# Designing a minibinder against a Sphingobium DUF4157 protein

The target is a DUF4157 domain-containing protein from an unclassified Sphingobium.

Target sequence: MTDSPHIAYYGMGAWPLYVGFTMSPKAFKKEMKRLAVEEIPPFLGSTHANATTHFLERNGALTCIVAMQKQGKDRPFEQIAGLLAHEAVHVAQELWRNIGEREPGAEAEAYLVQMITQCCLQDALKTGRSRREVP

Starting binder sequence: MKLEPSDASIRSLIKEMYSIVLRYLLRRAEKGEISKEEAIEEAKKRVIEFFKENFGVSEEETLEIIKEV

The predicted pose of the binder on its target:
């Protein structure tokens, strides 16, 4: 019946927010189908986009999928981190808008962005790393 | 990678997170989706669980801090 998610999600605990990350258009399409999205959007929002954040409202919570273009092994770490921090701000802004929060507070906003960035970056480095173990 | 918050930072985060979650749940209560009492208890539960799981803060300490809100 119900398949396991094709994208790993992090629950943001107290807030009604789930964040998933993927650099695979195939996993993204499978996940959007699993979530019964009628019109699956493009993985990236334009030919020039390096990342696109997709928002779905489900069961009283906001589900976000951060889609990022697969990065070559030569892509500087700080560029990946900066890109994901940028997307994390979009996620936080959409959460506040979705729940009607006008004044989230400095620590709550900073930590939410930090948590999202860390979760996405952790996955990006695992997925985007080319690691060959030579015995 | 583990976050390294200061104690002062944790207290502010607890209060702010509780305030945001409570306001969100109270808006749902205003729409008749839950009772006001359920909104308050759920807000406490979510914040207690979050800080216990992610920062090791006891339920008792979290409850004391949110009283300041």
């Amino acid at each position: 019946m119900t398949d396991s998610p094709h994208i790993a999600y992090y629950g943001m605990g107290a807030w009604p927010l789930y964040v998933g990350f993927t650099m695979s258009p195939k996993a993204f399409k499978k996940e959007m189908k699993r979530l019964a999205v009628e019109e699956i959007p493009p993985f990236l929002g334009s030919t020039h986009a390096n990342a696109t954040t997709h928002f779905l409202e489900r069961n009283g919570a906001l589900t976000c999928i951060v889609a990022m273009q697969k990065q070559g092994k030569d892509r500087p770490f700080e560029q990946i981190a900066g890109l994901l921090a940028h997307e994390a701000v979009h996620v936080a802004q959409e959460l506040w808008r979705n729940i009607g929060e006008r004044e989230p507070g400095a620590e709550a906003e900073a930590y939410l962005v930090q948590m999202i960035t860390q979760c996405c970056l952790q996955d990006a480095l695992k997925t985007g790393r080319s690691r060959r173990e030579v015995p | 990678m583990k976050l390294e918050p200061s104690d002062a930072s944790i207290r502010s985060l607890i209060k702010e997170m509780y305030s945001i979650v409570l306001r969100y749940l109270l808006r749902r209560a205003e729409k008749g989706e839950i009772s006001k009492e359920e909104a308050i208890e759920e807000a406490k539960k979510r914040v207690i669980e979050f800080f216990k799981e992610n920062f090791g803060v006891s339920e008792e300490e979290t409850l004391e801090i949110i009283k300041e809100v």

All structures and outcomes here come from computation rather than measurement.

## The binder's first helix and its neighbours

Trial 1 changes the binder's K to R at position 31, a mutation predicted to be binding-neutral. Neither side chain makes steady contact with the target, which probably explains the indifference. The starting design remains the incumbent, the best design so far.

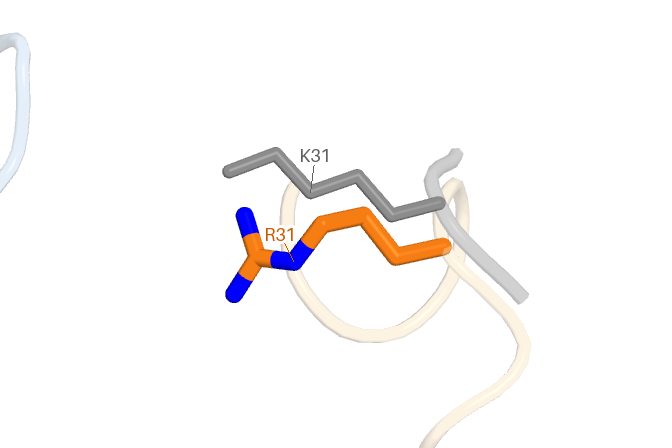
K to R at position 31, with the old side chain gray and the new one orange; target residues, blue when drawn, are too distant to appear. The close-ups each come from a single predicted structure, whose polar contacts are dashed; the text counts only contacts that most of the models share.

Trial 2 changes R to E at position 23, and predicted binding strength is lower than for the incumbent. Binder R23 forms a salt bridge with target E101 and a hydrogen bond to the backbone of target E103. The variant cannot be placed reliably, plausibly because glutamate turns that attraction into repulsion.

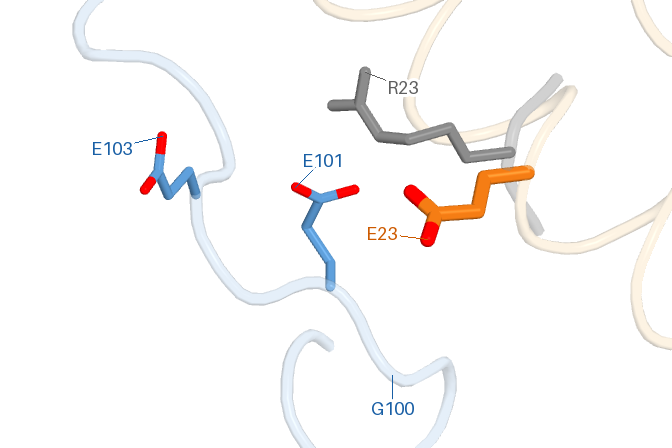
R to E at position 23, with target G100, E101 and E103.

Trial 3 combines I to L at position 20 with R to I at position 23. This variant is modelled as a weaker binder than the incumbent, with no dependable bound structure. Binder I20 normally nestles among target W15, W96, E101 and P104, and isoleucine at 23 cannot form a salt bridge. Either mutation could be responsible.

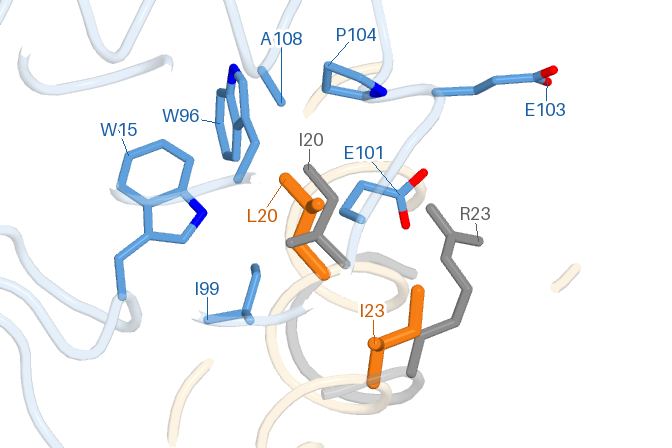
I to L at position 20 and R to I at position 23, with target W15, W96, E101 and P104.

Trial 4 changes L to P at position 3, V to M at 21, R to Y at 27 and F to Y at 50. The set leaves predicted binding about the same and is not kept. Binder Y50 gains a hydrogen bond to target Y111, and binder position 21 shifts from target A14 to W15. However, the binder loses hydrogen bonds to the target backbone at I99, G100 and G60, so gains and losses may cancel.

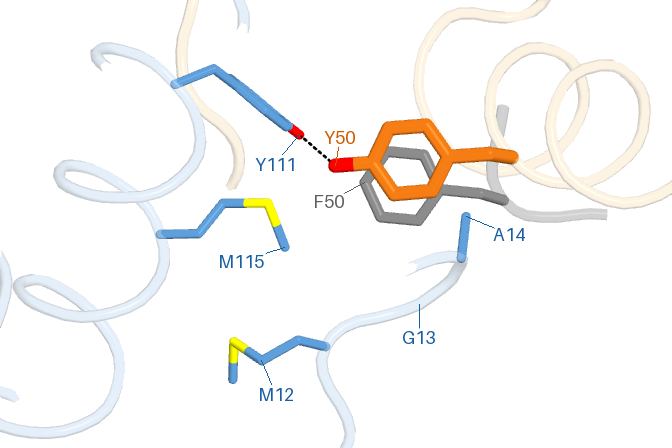
F to Y at position 50, with target G13, A14, Y111 and M115.

## Around target E107, W15 and Y111

Trial 5 changes K to N at position 2 and S to Q at position 9, and as a result predicted affinity is gained. Binder S9 only grazes target E107, whereas the longer glutamine rests against it. Position 2 has no steady contact either way, so Q9 is the likelier cause, though it is not tested alone. Binder L3 loses its contact with target Y111. Both mutations are carried forward.

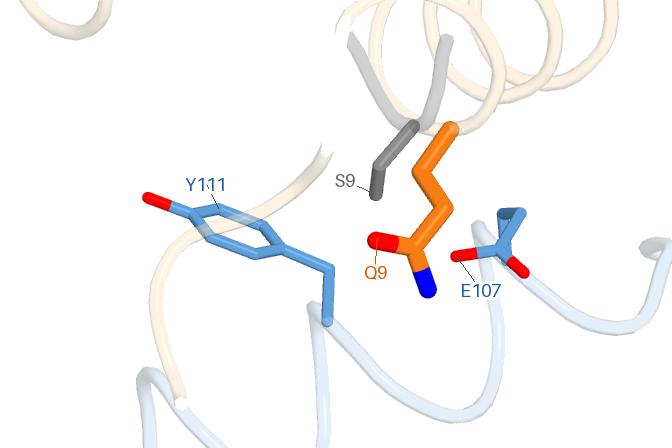
S to Q at position 9, with target E107 and Y111.

Trial 6, V to L at position 21, is a predicted gain for binding. Valine reaches only target A14, while leucine, one carbon larger, also reaches W15. Binder I20 and F50 pick up contacts with target W15 and A14 respectively, although binder M17 leaves A14. Fuller coverage of this nonpolar patch probably explains the gain, and L21 is kept.

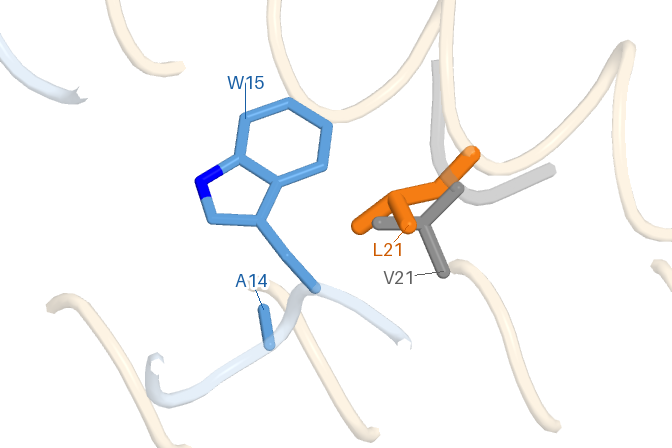
V to L at position 21, with target A14 and W15.

Trial 7 changes L to K at position 13, R to K at 23, R to T at 46 and F to N at 55. Computed binding strength seems level with the incumbent, which stays. Binder K13 trades packing on target A108 for a salt bridge with E107, and binder N55 hydrogen-bonds to target Y111 instead of packing against it. Binder K23 and T46 preserve the bonds to target E101 and A14, so the set may simply exchange comparable interactions.

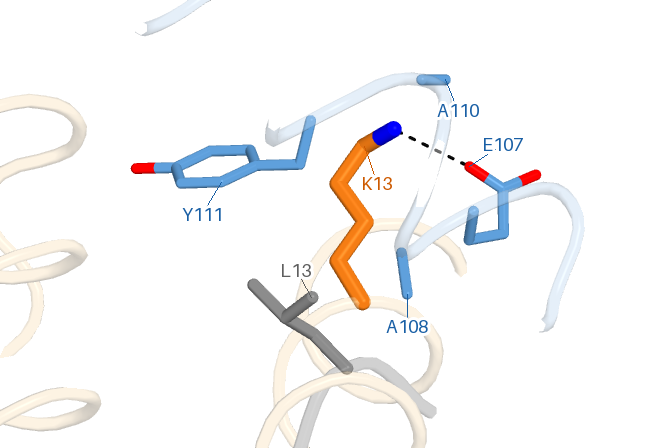
L to K at position 13, with target E107, A108 and Y111.

Trial 8 changes P to L at position 5, giving a predicted stronger binder than the incumbent. The proline, in the binder's N-terminal loop, has no steady partner, but leucine lies against target Y111. An aromatic ring offers a broad surface to a nonpolar side chain, a likely source of the benefit. L5 joins the incumbent.

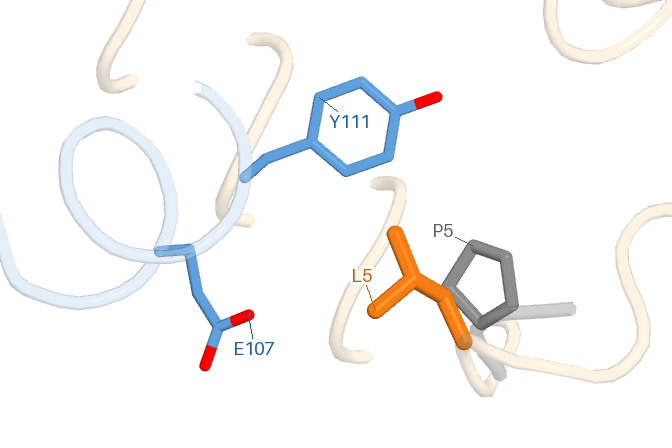
P to L at position 5, with target E107 and Y111.

## Along the first helix and into the N-terminal loop

Trial 9 changes Q to L at position 9, L to M at 21 and R to K at 23. In this binder, the combination reduces predicted binding and is dropped. Binder L9 still touches target E107, binder K23 still pairs with target E101, and binder M21 exchanges target A14 for P16 while retaining W15. These modest changes do not clearly explain the loss.

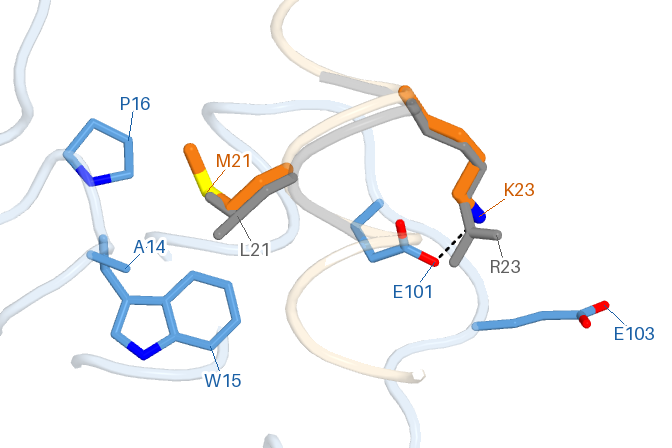
L to M at position 21 and R to K at position 23, with target A14, W15, P16 and E101.

Trial 10 changes E to K at position 4 and R to H at position 23, and predicted affinity is lost relative to the incumbent. Position 4 has no steady contact before or after. Histidine, shorter than arginine and mostly uncharged, gives up the salt bridge with target E101, which is the likelier cause. Neither mutation is kept.

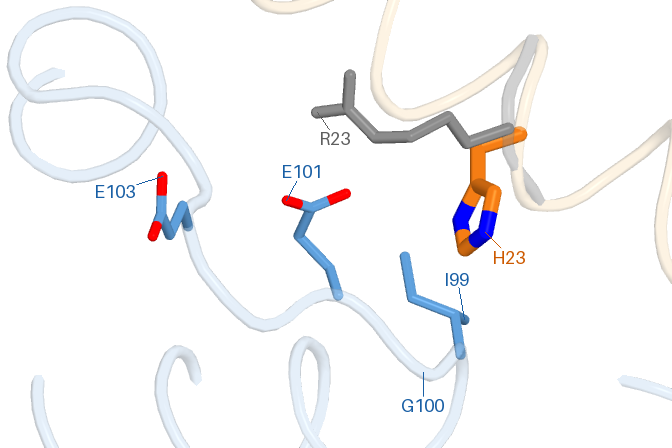
R to H at position 23, with target I99, G100, E101 and E103.

Trial 11 changes E to N at position 4, E to R at 16 and L to Y at 21, a large predicted loss for binding. No reliable bound arrangement emerges. In the incumbent, binder E16 hydrogen-bonds to the backbone of target E107 and A108, near the start of a helix. Exposed amide groups at such sites suit a carboxylate far better than arginine. Tyrosine might also crowd target A14 and W15.

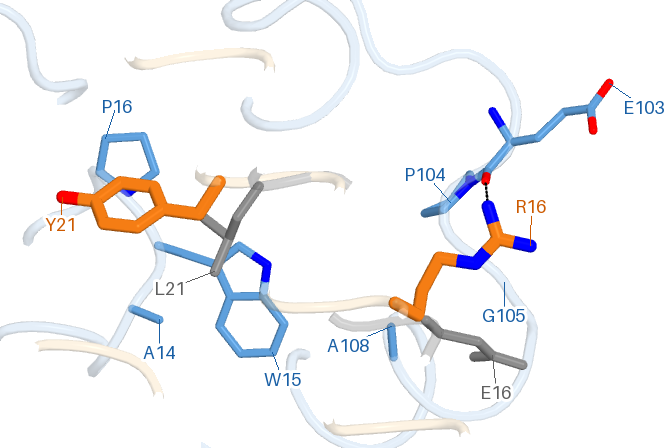
E to R at position 16 and L to Y at position 21, with target A14, W15, G105 and A108.

Trial 12 changes E to L at position 4 and L to K at position 5, and modelled binding strength is far lower than for the incumbent. Binder L4 gains a backbone-mediated hydrogen bond with target Q114, but binder K5 hardly reaches target Y111. Together with trial 8, this suggests that leucine's packing against that ring matters.

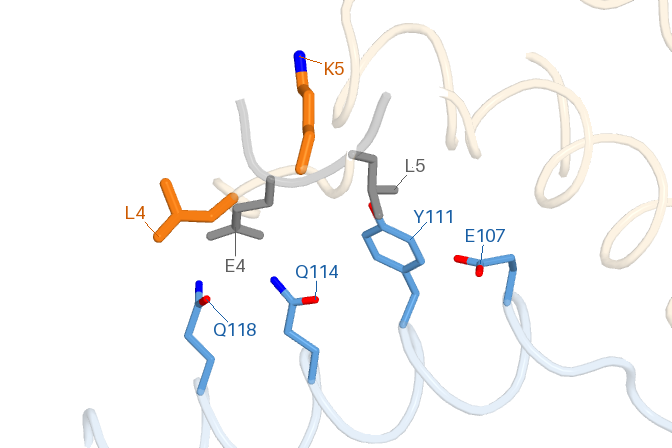
E to L at position 4 and L to K at position 5, with target Y111 and Q114.

Trial 13 changes E to K at position 4, L to F at 13, E to L at 16 and R to M at 46. The variant is expected to be a far weaker binder than the incumbent, and its placement is uncertain. Binder L16 and M46 cannot make the old side-chain hydrogen bonds, and phenylalanine may fit poorly where binder L13 meets target E107, A108 and Y111. No single cause can be isolated.

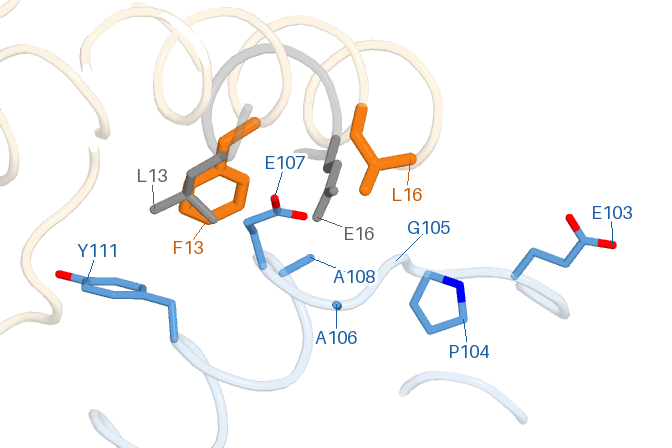
E to L at position 16 and L to F at position 13, with target G105, E107, A108 and Y111.

## The second helix and the edges of the interface

Trial 14 changes Y to D at position 24 and R to E at position 46, which sharply reduces predicted binding. Binder Y24 spans target P16 and I99, while the small aspartate reaches only I99. Binder E46 cannot donate arginine's hydrogen bond to the backbone of target A14. Binder L21 and F50 also lose contacts, suggesting that the surrounding patch loosens. The incumbent stays.

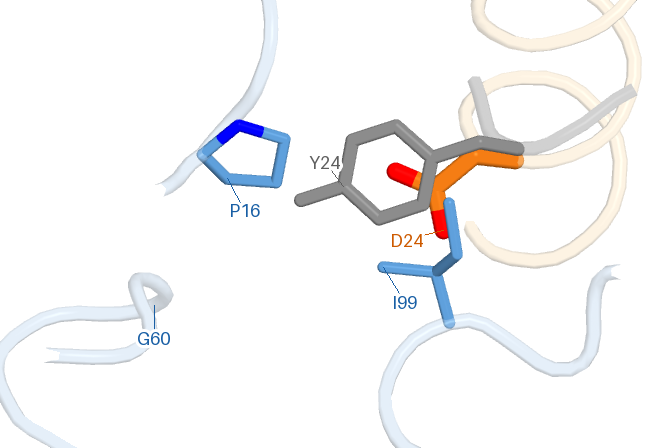
Y to D at position 24, with target P16, G60 and I99.

Trial 15 changes E to D at position 4, S to T at 12, N to E at 54 and E to K at 61, and computed affinity is gained. Binder D4 now hydrogen-bonds to target Q114. Binder E54 packs against and hydrogen-bonds to target Y111, which asparagine only brushes, and binder N2 also bonds to Y111. These polar contacts probably help, since contacts at binder positions 12 and 61 are unchanged. All four mutations are kept.

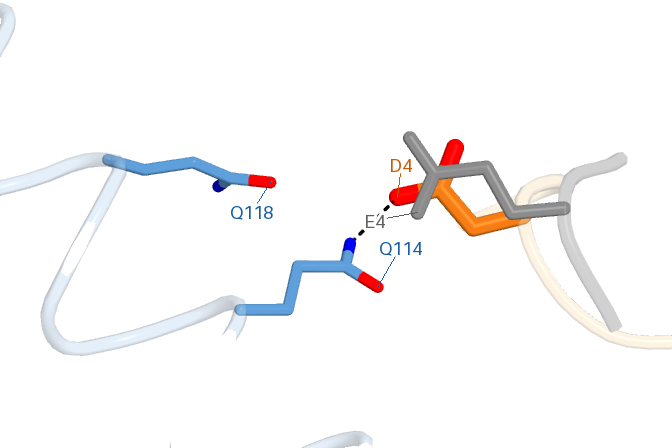
E to D at position 4, with target Q114 and Q118.

Trial 16 changes L to G at position 3, E to D at 49 and I to M at 66, a predicted gain for binding. None of these positions steadily touches the target before or after, so the contacts do not explain the result. The variant becomes the incumbent.

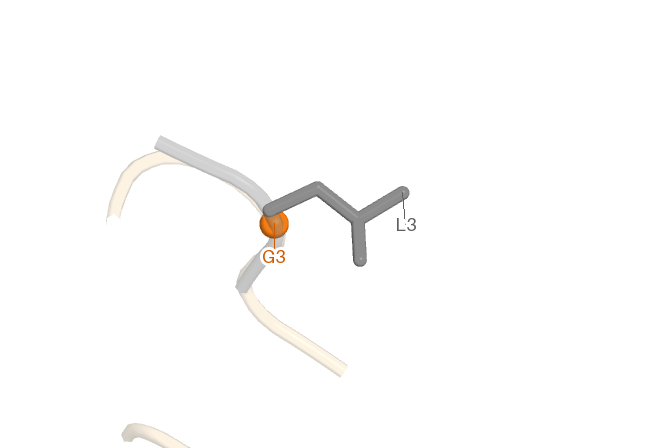
L to G at position 3, with no target residue close enough to draw.

Trial 17 changes L to M at position 21, and predicted binding strength seems level with the incumbent. Methionine again contacts target W15 and P16, while binder M17 replaces F50 against target A14. This hints that the loss in trial 9 involves its other mutations, although the background differs. L21 stays.

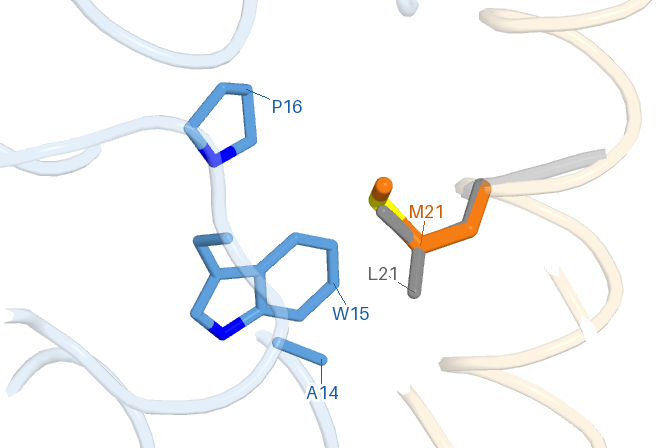
L to M at position 21, with target A14, W15 and P16.

## The whole interface

The best design is the trial 16 variant, predicted to bind far better than the start, with a confidently modelled interface. It carries the mutations of trials 5, 6, 8, 15 and 16.

Final binder sequence: MNGDLSDAQIRTLIKEMYSILLRYLLRRAEKGEISKEEAIEEAKKRVIDFFKEEFGVSEEKTLEIMKEV

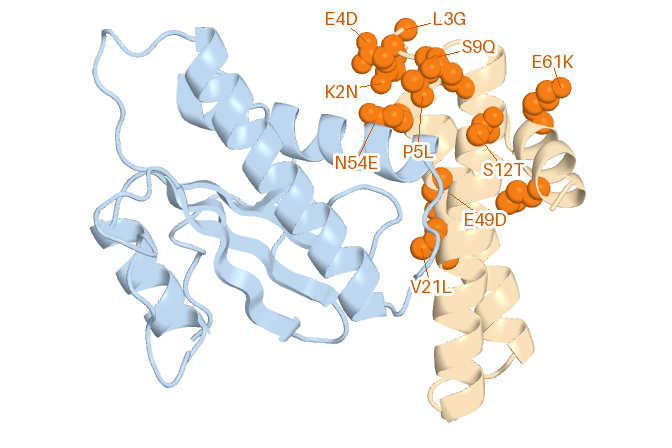
The final complex, with the target pale blue, the binder pale orange and side chains that differ from the start as orange spheres.

The predictions favor nonpolar coverage of two target regions. Binder M17, I20, L21 and Y24 cover the area around target W15 and P16, with leucine preferred to valine at 21 and methionine tolerated. Binder L5, L13, F50 and F55 surround target Y111, and leucine at 5 helps on its own.

Among polar residues, the predictions favor binder E16 against the backbone of target E107 and A108, a long positive side chain at 23 facing target E101, and a hydrogen-bond donor at 46 for target A14. The best design also pairs binder D4 with target Q114, binder Q9 with target E107, and binder E54 with target Y111 and, through a salt bridge, R131. Of these polar positions, only 23 is tested alone.

The predictions disfavor a negative charge at binder position 23. On the evidence of combined mutations, they also argue against uncharged residues at 23, lysine at 5, replacing E16, and acidic residues at 24 and 46.